Scientist: Our target is the small ribosomal subunit protein bS20 from Bacteria, which binds ribosomal RNA. The binder covers a strongly basic, mostly helical surface on it, where arginines and lysines surround a few hydrophobic residues. These are the two starting sequences.

Target, bS20: MPNTKSAKKRARQAEKRRIRNRSIRSYTKTMVKKVIKGVDEGIPREELEARIRDAVKAIDKAVSKGVYHRNEGARRKSRLMAYVNKHYKPGEEAA

Starting binder, a 79-residue minibinder: SRRRAEDMSADELRRAVRRVFADPEDGRYFRERLGDSAEEMLEAIDPEDDTRTILGIIYLNADDDDDYREFLDAVRRRV

In silico complex, binder last:
């Protein structure tokens, strides 16, 4: 019979990782979504760049904590910048 | 003749995305192609998100522009 004490320990550790990983994923999604909305709303470049820095930092933290594989983090950052480059209207163009 | 995705309401778009993943063939195909990003996409779309935000979420969870267009083609067929 498997050792139930060992199985209980593994279940507790898996639950802790699941909760932490969900929190990191949720924060990262929030930060990325702020960039998307800022691009769509045409916010000032300085504010958009601050949101991009926050999103990149969140993605990098998710990779560092093992929530995302390194390749996934790189892909998400690349796709984020592609979105910005494709859709953001520079403020100087309106002036 | 077919509506563009950006002309869909947010509710229509959200429902169409769910229908793509609920379809036995398309759902299996796109979960395989997108991997973990399929669940990321579904979890990222909130009820209050507008159409452009949902399209941005889809864009970010596709590996490249070809996968993005292929997924949107499937979405448009589920309107």
């Amino acid at each position: 019979m498997p050792n139930t004490k060992s199985a209980k320990k593994r279940a507790r550790q898996a639950e802790k990782r699941r909760i932490r990983n969900r929190s990191i994923r949720s924060y990262t999604k929030t930060m990325v979504k702020k960039v998307i909305k800022g691009v769509d709303e045409g916010i000032p470049r300085e504010e958009l760049e601050a949101r991009i820095r926050d999103a990149v930092k969140a993605i990098d933290k998710a990779v560092s904590k093992g929530v995302y594989h390194r390749n996934e983090g790189a892909r998400r950052k690349s796709r984020l910048m592609a979105y910005v480059n494709k859709h953001y209207k520079p403020g100087e163009e309106a002036a | 003749s077919r509506r563009r995705a950006e002309d869909m309401s947010a509710d229509e778009l959200r429902r169409a995305v769910r229908r793509v993943f609920a379809d036995p063939e398309d759902g299996r195909y796109f979960r395989e192609r997108l991997g973990d990003s399929a669940e990321e996409m579904l979890e990222a779309i909130d009820p209050e998100d507008d159409t452009r935000t949902i399209l941005g979420i889809i864009y970010l969870n596709a590996d490249d522009d070809d996968d993005y267009r292929e997924f949107l083609d499937a979405v448009r067929r589920r309107v």

How does the binder sit on that surface before anything changes?

Colleague: Mostly by opposite charge. On its helix 3, E40 pairs with the target's R25 and E43 with the target's K29. In the loop that follows, D46 and D49 both reach the target's K33. Helix 4 brings the greasier contacts: Y59 lies against the target's R79, A82 and Y83, and L60 against I36, R79 and L80. Beyond it, D63 pairs with the target's R75, and D65, on helix 5, with R79. Bear in mind that these structures and outcomes all come from computation, not from measurement, so whether any of these designs really binds is unknown.

Scientist: The first round starts from that binder and carries I57V+N61F, both on helix 4. What happens?

Colleague: Predicted binding is improved, and both mutations carry forward into the working design. I57 makes little contact with the target's K33 and I36, while V57 packs against K33. N61 hydrogen-bonds to the target's R76, and F61 swaps that bond for packing on the same residue. An aromatic ring often sits well against an arginine side chain, which may help here, but the round can't divide the gain between the two mutations.

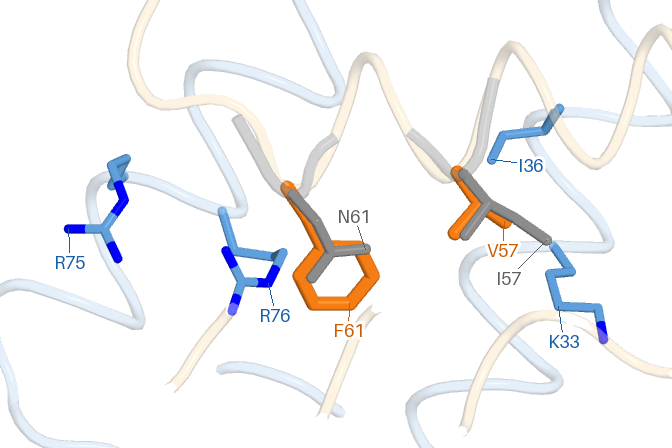
Close-up of I57V+N61F with the target's K33, I36, R75 and R76; old side chains are gray, new ones orange and the target's residues blue. The close-ups each come from a single predicted structure, whose polar contacts are dashed; the description keeps to bonds found in a majority of the models.

Scientist: Next is T53A+Y59W, again on helix 4. One trims a side chain, the other exchanges one aromatic for a larger one.

Colleague: Predicted binding is greatly reduced, so the working design stays as it is. T53 had been packing on the target's K33 and K37, and Y59 on R79, A82 and Y83. With both changed, the model finds no placement it trusts, so there are no new contacts to read. The extra bulk of W59 could be a problem, but T53A might equally be to blame.

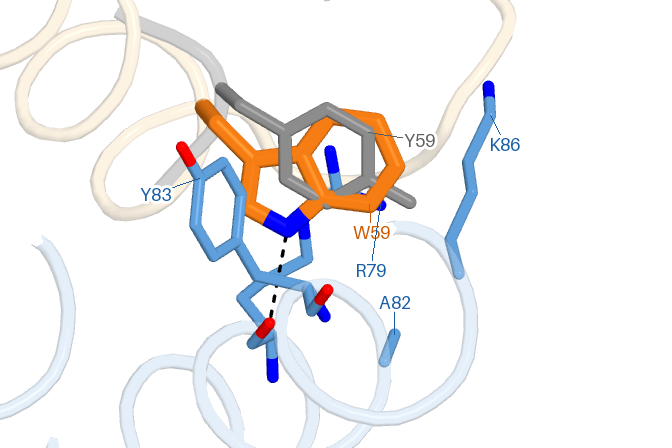
Close-up of Y59W with the target's R79, A82, Y83 and K86.

Scientist: Then Y59Q alone, an uncharged polar chain in place of the aromatic ring.

Colleague: It comes out far behind in the prediction and is dropped. This mutation stands by itself, so the loss belongs to it. Y59 packs on the target's R79, A82 and Y83, and its backbone also hydrogen-bonds to R79. With Q59 the predicted complex loses its definition. The likely reason is that glutamine has no ring to cover those residues.

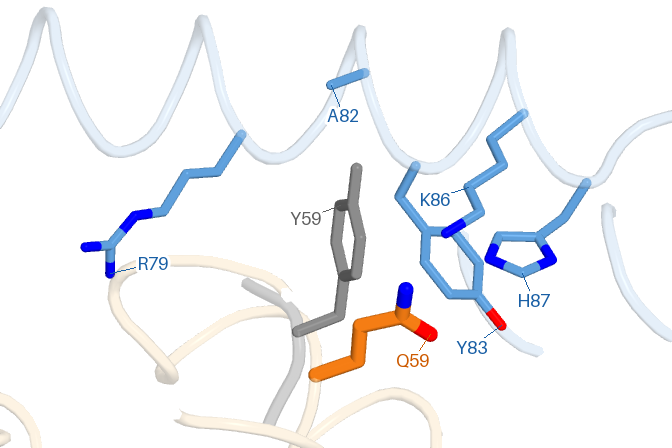
Close-up of Y59Q with the target's R79, A82, Y83, K86 and H87.

Scientist: What about D46Q+Y59D? The first takes a negative charge out of the loop, and the second puts one on helix 4.

Colleague: Predicted binding falls a long way, and the working design is kept. D46 had been pairing with the target's K29 and K33, a link that neutral Q46 can't make. D59 does bring a charge suited to a basic surface, but it gives up the aromatic ring. No reliable pose emerges, so the two effects can't be separated.

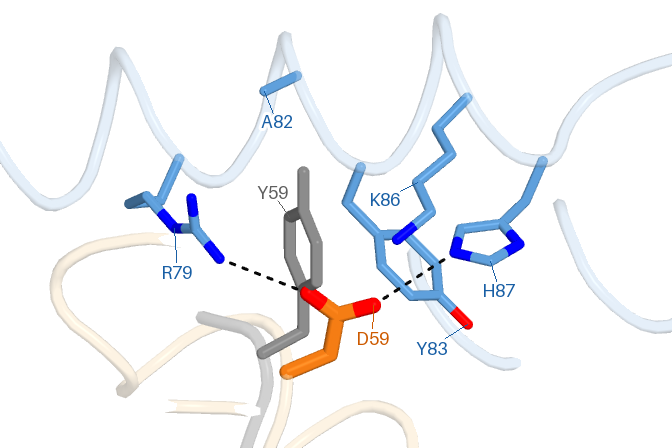
Close-up of Y59D with the target's R79, A82, Y83, K86 and H87.

Scientist: And V57M+Y59L, which keeps both helix 4 positions hydrophobic?

Colleague: This pair is also far behind in the prediction, and neither mutation is kept. V57 packs on the target's K33, and Y59 covers R79, A82 and Y83. The model can't place the changed binder with any certainty. Leucine is greasy but not aromatic, so the ring itself may matter at 59, though M57 could share the blame.

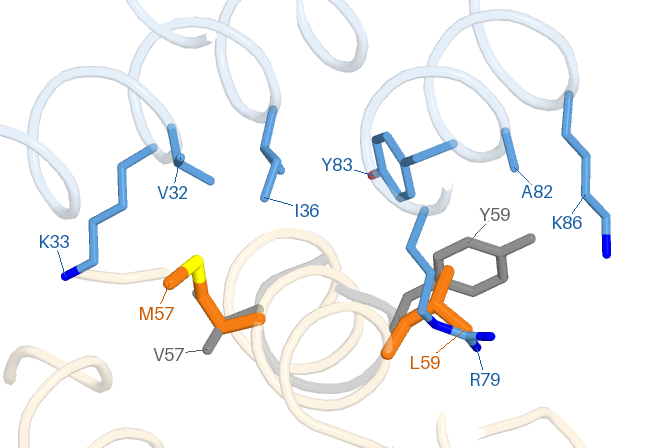
Close-up of V57M+Y59L with the target's V32, K33, I36, R79, A82, Y83 and K86.

Scientist: Moving to helix 3, A44Q puts a longer, polar side chain where there was a small one.

Colleague: Predicted binding is much reduced, and A44 stays. The local contacts don't explain it: both A44 and Q44 pack on the target's K29, and both hydrogen-bond to K33 through their own backbone. Elsewhere, L60 no longer packs on the target's V32 nor D63 on R75, while D65 gains a salt bridge with K86. The added size is a plausible cause, no more than that.

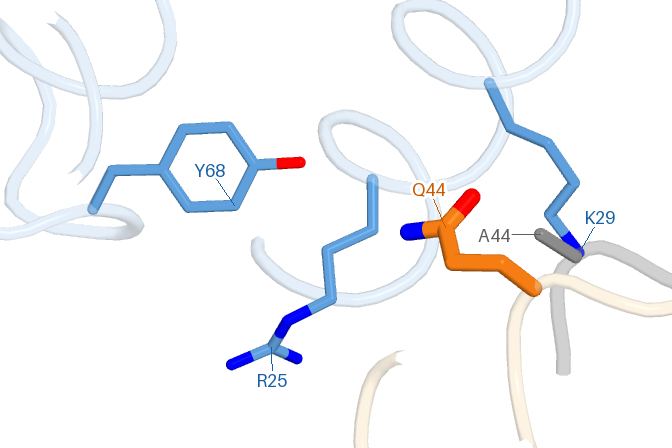
Close-up of A44Q with the target's R25, K29 and Y68.

Scientist: L60F is next, a single mutation on helix 4 from an aliphatic side chain to an aromatic one.

Colleague: Predicted binding is improved, and F60 joins the working design. L60 packs on the target's V32 and L80. F60 holds both and adds R76 and R79. A larger aromatic surface probably suits this mix of greasy residues and arginines. The binder's D46 loses its salt bridge with the target's K29 along the way, evidently an affordable price.

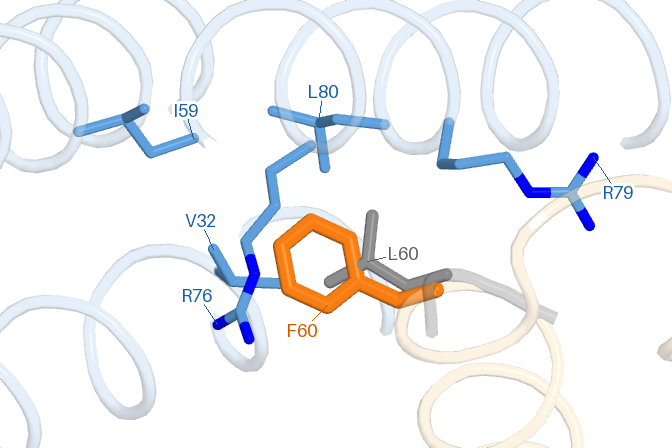
Close-up of L60F with the target's V32, I59, R76, R79 and L80.

Scientist: Back to position 44 with A44K, which is long like glutamine but positively charged.

Colleague: It comes out far behind in the prediction, so A44 remains. K44 packs on the target's K29 and keeps the backbone hydrogen bond to K33, yet it sets a positive charge among positive ones. On the binder's helix 3, S37 and E40 lose their contacts with the target's R76, and E43 loses its backbone bond to K29. Some new bonds to R76 form elsewhere without rescuing the prediction. Since neutral Q44 fails too, charge is probably not the whole story; length may count as well.

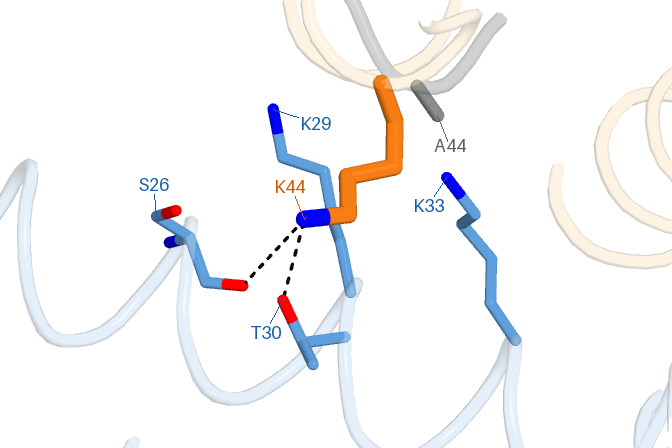
Close-up of A44K with the target's S26, K29, T30 and K33.

Scientist: D46P+D65N removes two negative charges, one in the loop after helix 3 and one on helix 5.

Colleague: Predicted binding drops sharply, and both aspartates stay. D46 forms a salt bridge with the target's K33, and D65 one with R79. Neither proline nor asparagine can replace those, and the model offers no dependable pose. Losing negative charge against a basic surface is the simplest reading, although proline can also reshape a loop.

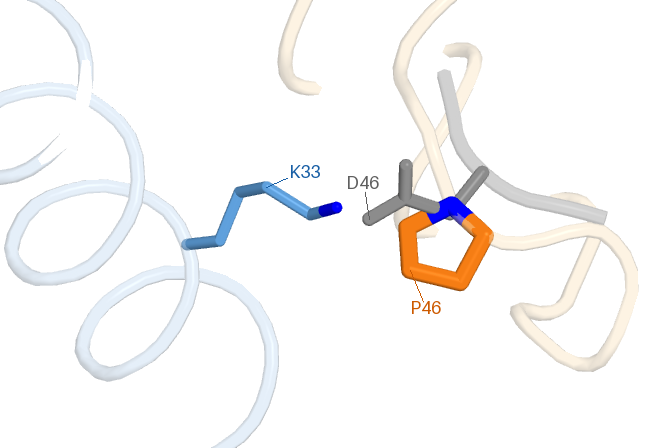
Close-up of D46P, the variant laid onto the earlier design's pose, with the target's K33.

Scientist: How about E43Q+G56L? That is a lost charge on helix 3 and a bulky side chain in place of a glycine on helix 4.

Colleague: The pair is far behind in the prediction and isn't taken up. In the working design E43 touches the target's K29 through a backbone hydrogen bond, and G56 only grazes I36 and Y83. With both mutations the interface can't be modelled with confidence. L56 may need room that glycine leaves free, but E43Q also strips a negative charge, so the cause stays open.

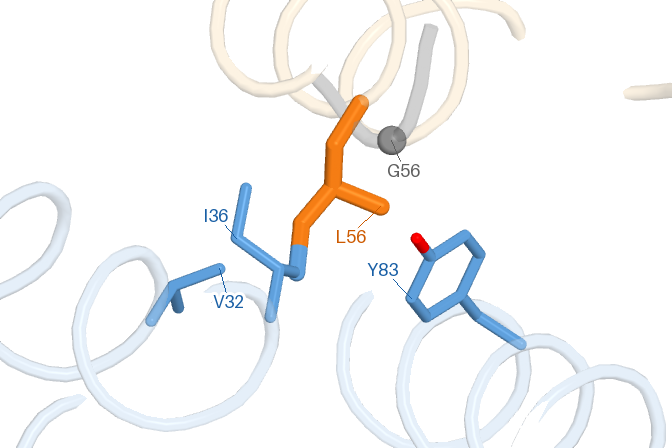
Close-up of G56L with the target's V32, I36 and Y83.

Scientist: Now A62E+D65Y, where one negative charge appears in the loop after helix 4 and another disappears from helix 5.

Colleague: Predicted binding is strongly reduced, and the working design doesn't change. A62 hydrogen-bonds to the target's R79 through its backbone, and D65 forms a salt bridge with the same arginine. Neither contact can be traced afterwards, because the model commits to no pose. Tyrosine can't supply D65's charge, and E62 evidently doesn't make up for it.

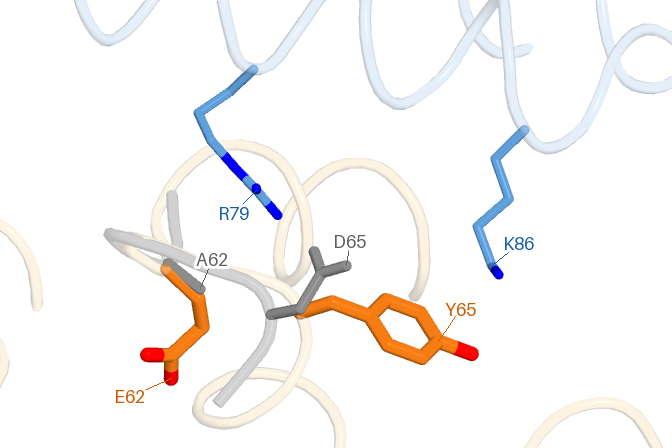
Close-up of A62E+D65Y with the target's R79 and K86.

Scientist: F60D+D64Q puts an acid at the helix 4 position that now holds phenylalanine, and takes one away from the nearby loop.

Colleague: It comes out far behind in the prediction, and F60 and D64 are retained. F60 packs on the target's V32, R76, R79 and L80, whereas D60 makes only slight contact with K29 and R76. Position 64 hardly meets R79 either way. The binder also shifts on the target, and the helix 3 contacts to R76 and K29 go. Losing the hydrophobic ring is the likeliest trouble, even with basic residues nearby.

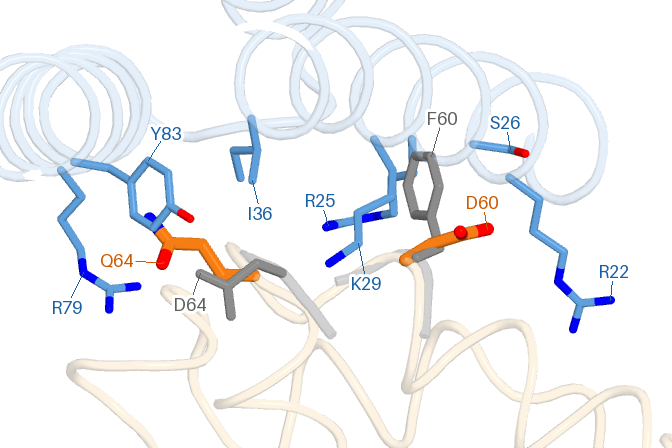
Close-up of F60D+D64Q, the old binder laid onto the new pose, with the target's R22, R25, S26, K29, I36, R79 and Y83.

Scientist: G56E+V57T changes two neighbours on helix 4, making both more polar.

Colleague: Predicted binding is greatly reduced, and neither is adopted. G56 sits lightly near the target's I36 and Y83, and V57 packs on K33. The model can't settle the altered binder on the target. A large charged side chain beside I36 and Y83 looks unfavourable, but this round alone can't clear T57.

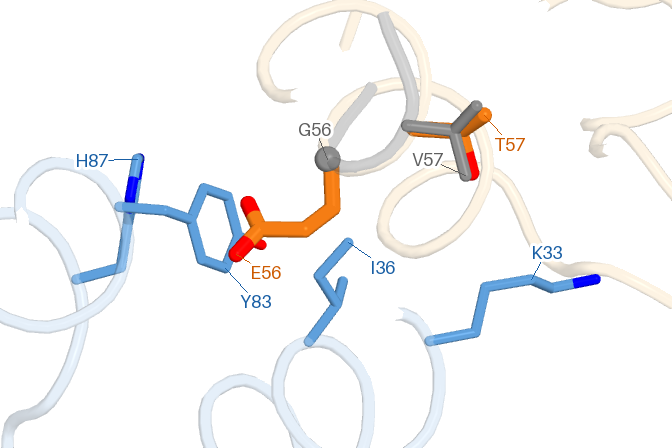
Close-up of G56E+V57T, the variant laid onto the earlier design's pose, with the target's K33, I36, Y83 and H87.

Scientist: Then D46I+F60H, a greasy residue for a charged one in the loop and a different ring on helix 4.

Colleague: Predicted binding is reduced, less drastically than in the previous round, and the working design stands. I46 loses the salt bridge with the target's K33 and merely brushes it. H60 still packs on V32 and R76 but lets go of R79 and L80, perhaps because its ring is smaller and more polar. Both changes weaken contacts, so either could be responsible.

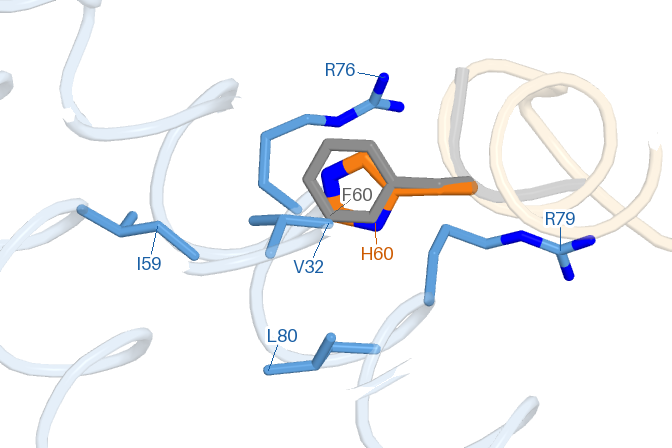
Close-up of F60H with the target's V32, I59, R76, R79 and L80.

Scientist: E40D+Y59F is subtler: a shorter acid on helix 3, and a tyrosine without its hydroxyl on helix 4.

Colleague: Predicted binding is improved, and both mutations enter the working design. E40 pairs with the target's R76, while D40 pairs with R25 instead, at the cost of lying near E72, which has the same charge. F59 keeps every contact Y59 had: packing on R79, A82 and Y83, and the backbone bond to R79. So the hydroxyl seems dispensable, but the contacts don't show which mutation brings the gain.

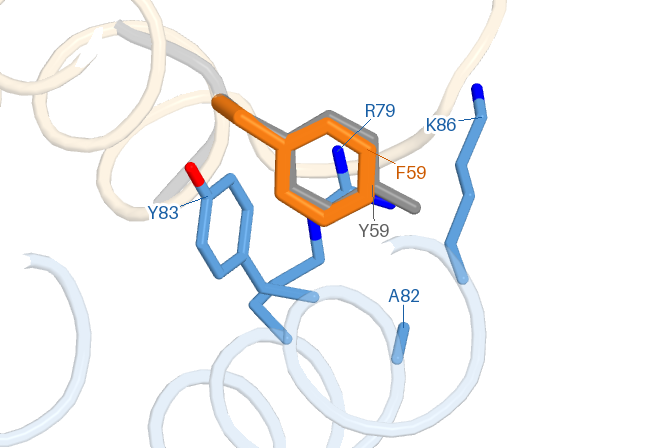
Close-up of Y59F with the target's R79, A82, Y83 and K86.

Scientist: With F59 in place, D46N+F59R takes a charge from the loop and adds a positive one on helix 4.

Colleague: This comes out far behind in the prediction, and both are left out. D46 had its salt bridge with the target's K33, and F59 its packing on R79, A82 and Y83. No trustworthy pose remains. R59 would face R79 with the same charge, a likely source of repulsion, and N46 gives up an attraction as well.

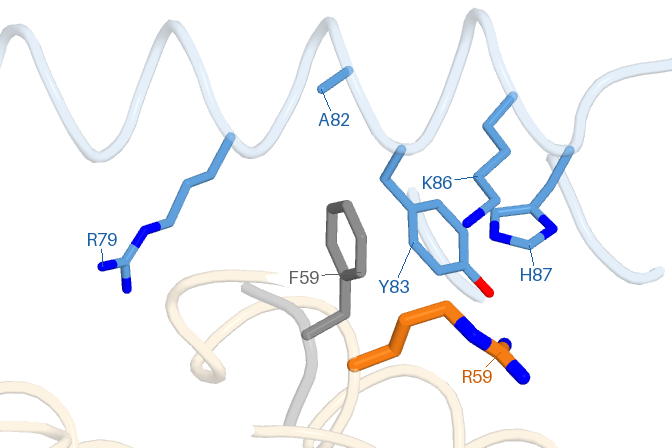
Close-up of F59R with the target's R79, A82, Y83, K86 and H87.

Scientist: E43D+D65W shortens an acid on helix 3 and replaces another, on helix 5, with a large aromatic.

Colleague: Predicted binding is reduced, though not as severely, and the working design is unchanged. E43 forms a salt bridge with the target's K29, but D43 meets K29 only through a backbone hydrogen bond, perhaps because its side chain is shorter. W65 trades the salt bridge with R79 for packing on K86. The two losses of charge pairing can't be weighed separately.

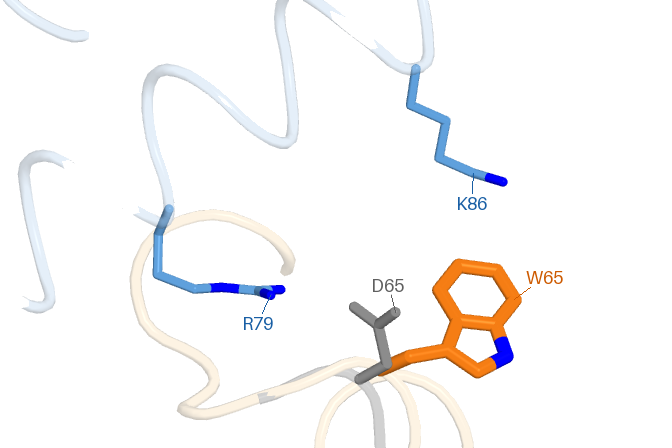
Close-up of D65W with the target's R79 and K86.

Scientist: F59D+F60Y alters both neighbouring phenylalanines on helix 4, one to an acid and one to tyrosine.

Colleague: Predicted binding is far lower, and both phenylalanines stay. Here the pose can be read. D59 gains salt bridges with the target's R79 and K86 and a hydrogen bond to H87, but of the old packing only Y83 is left. Y60 still packs on V32, R79 and L80, adds I36, and its side chain bonds to the backbone of R76. The new polar contacts apparently don't repay the lost ring at 59, though Y60 isn't tested apart from it.

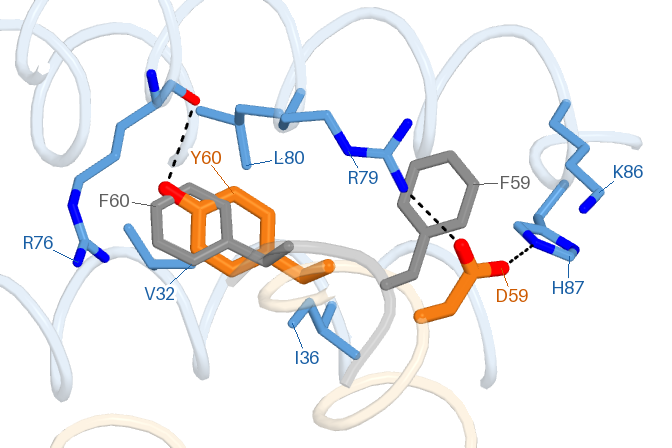
Close-up of F59D+F60Y with the target's V32, I36, R76, R79, L80, K86 and H87.

Scientist: And V57T+F61Y, a slightly more polar pair on helix 4?

Colleague: Predicted binding is essentially unchanged, so the working design keeps V57 and F61. T57 loses the packing on the target's K33 and scarcely meets I36. Y61 no longer packs on K29 but holds its backbone bond to R76. T53, meanwhile, picks up packing on K33. Both swaps are modest in size and polarity, which may be why they cancel out or cost little.

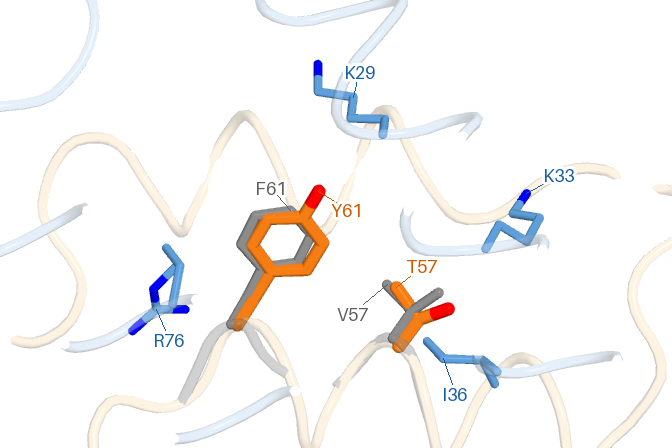
Close-up of V57T+F61Y with the target's K29, K33, I36 and R76.

Scientist: So which design stands best overall?

Colleague: The one carrying E40D+I57V+Y59F+L60F+N61F. It comes out far ahead of the starting binder in the prediction, with a confidently modelled interface.

Best design: SRRRAEDMSADELRRAVRRVFADPEDGRYFRERLGDSAEDMLEAIDPEDDTRTILGVIFFFADDDDDYREFLDAVRRRV

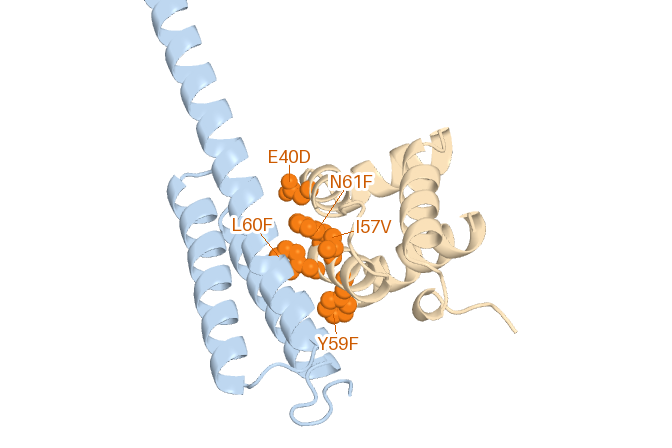
The whole final complex, with the target in pale blue, the binder in pale orange, and the side chains that differ from the start as orange spheres.

Scientist: What does this target want from a binder, then?

Colleague: The predictions favor an aromatic patch on helix 4 framed by acids. Position 59 carries much of it, against the target's R79, A82 and Y83. Tyrosine and phenylalanine both serve there, glutamine fails by itself, and aspartate, leucine, arginine and tryptophan all fall in losing pairs. At 60, phenylalanine beats leucine in a clean comparison, while aspartate, histidine and tyrosine appear only in losing pairs. At 61, phenylalanine arrives in a winning pair, and tyrosine seems tolerable.

Around that patch, the predictions favor keeping acids at 43, 46 and 65, facing the target's K29, K33 and R79. Every replacement tried there loses, but always alongside another mutation, so that advice is less certain. Aspartate at 40 is favored too, with the same caution, since it came in with Y59F.

Small residues matter as well. Alanine at 44 is the firmest case, because glutamine and lysine each fail there alone. Glycine at 56 and alanine at 62 look worth keeping, on paired evidence only. Valine at 57 does well, and threonine may do nearly as well, since it costs nothing noticeable beside Y61.

What to avoid, then, is positive charge facing this basic surface, bulk at 44, and giving up the ring at 59 for an extra charge.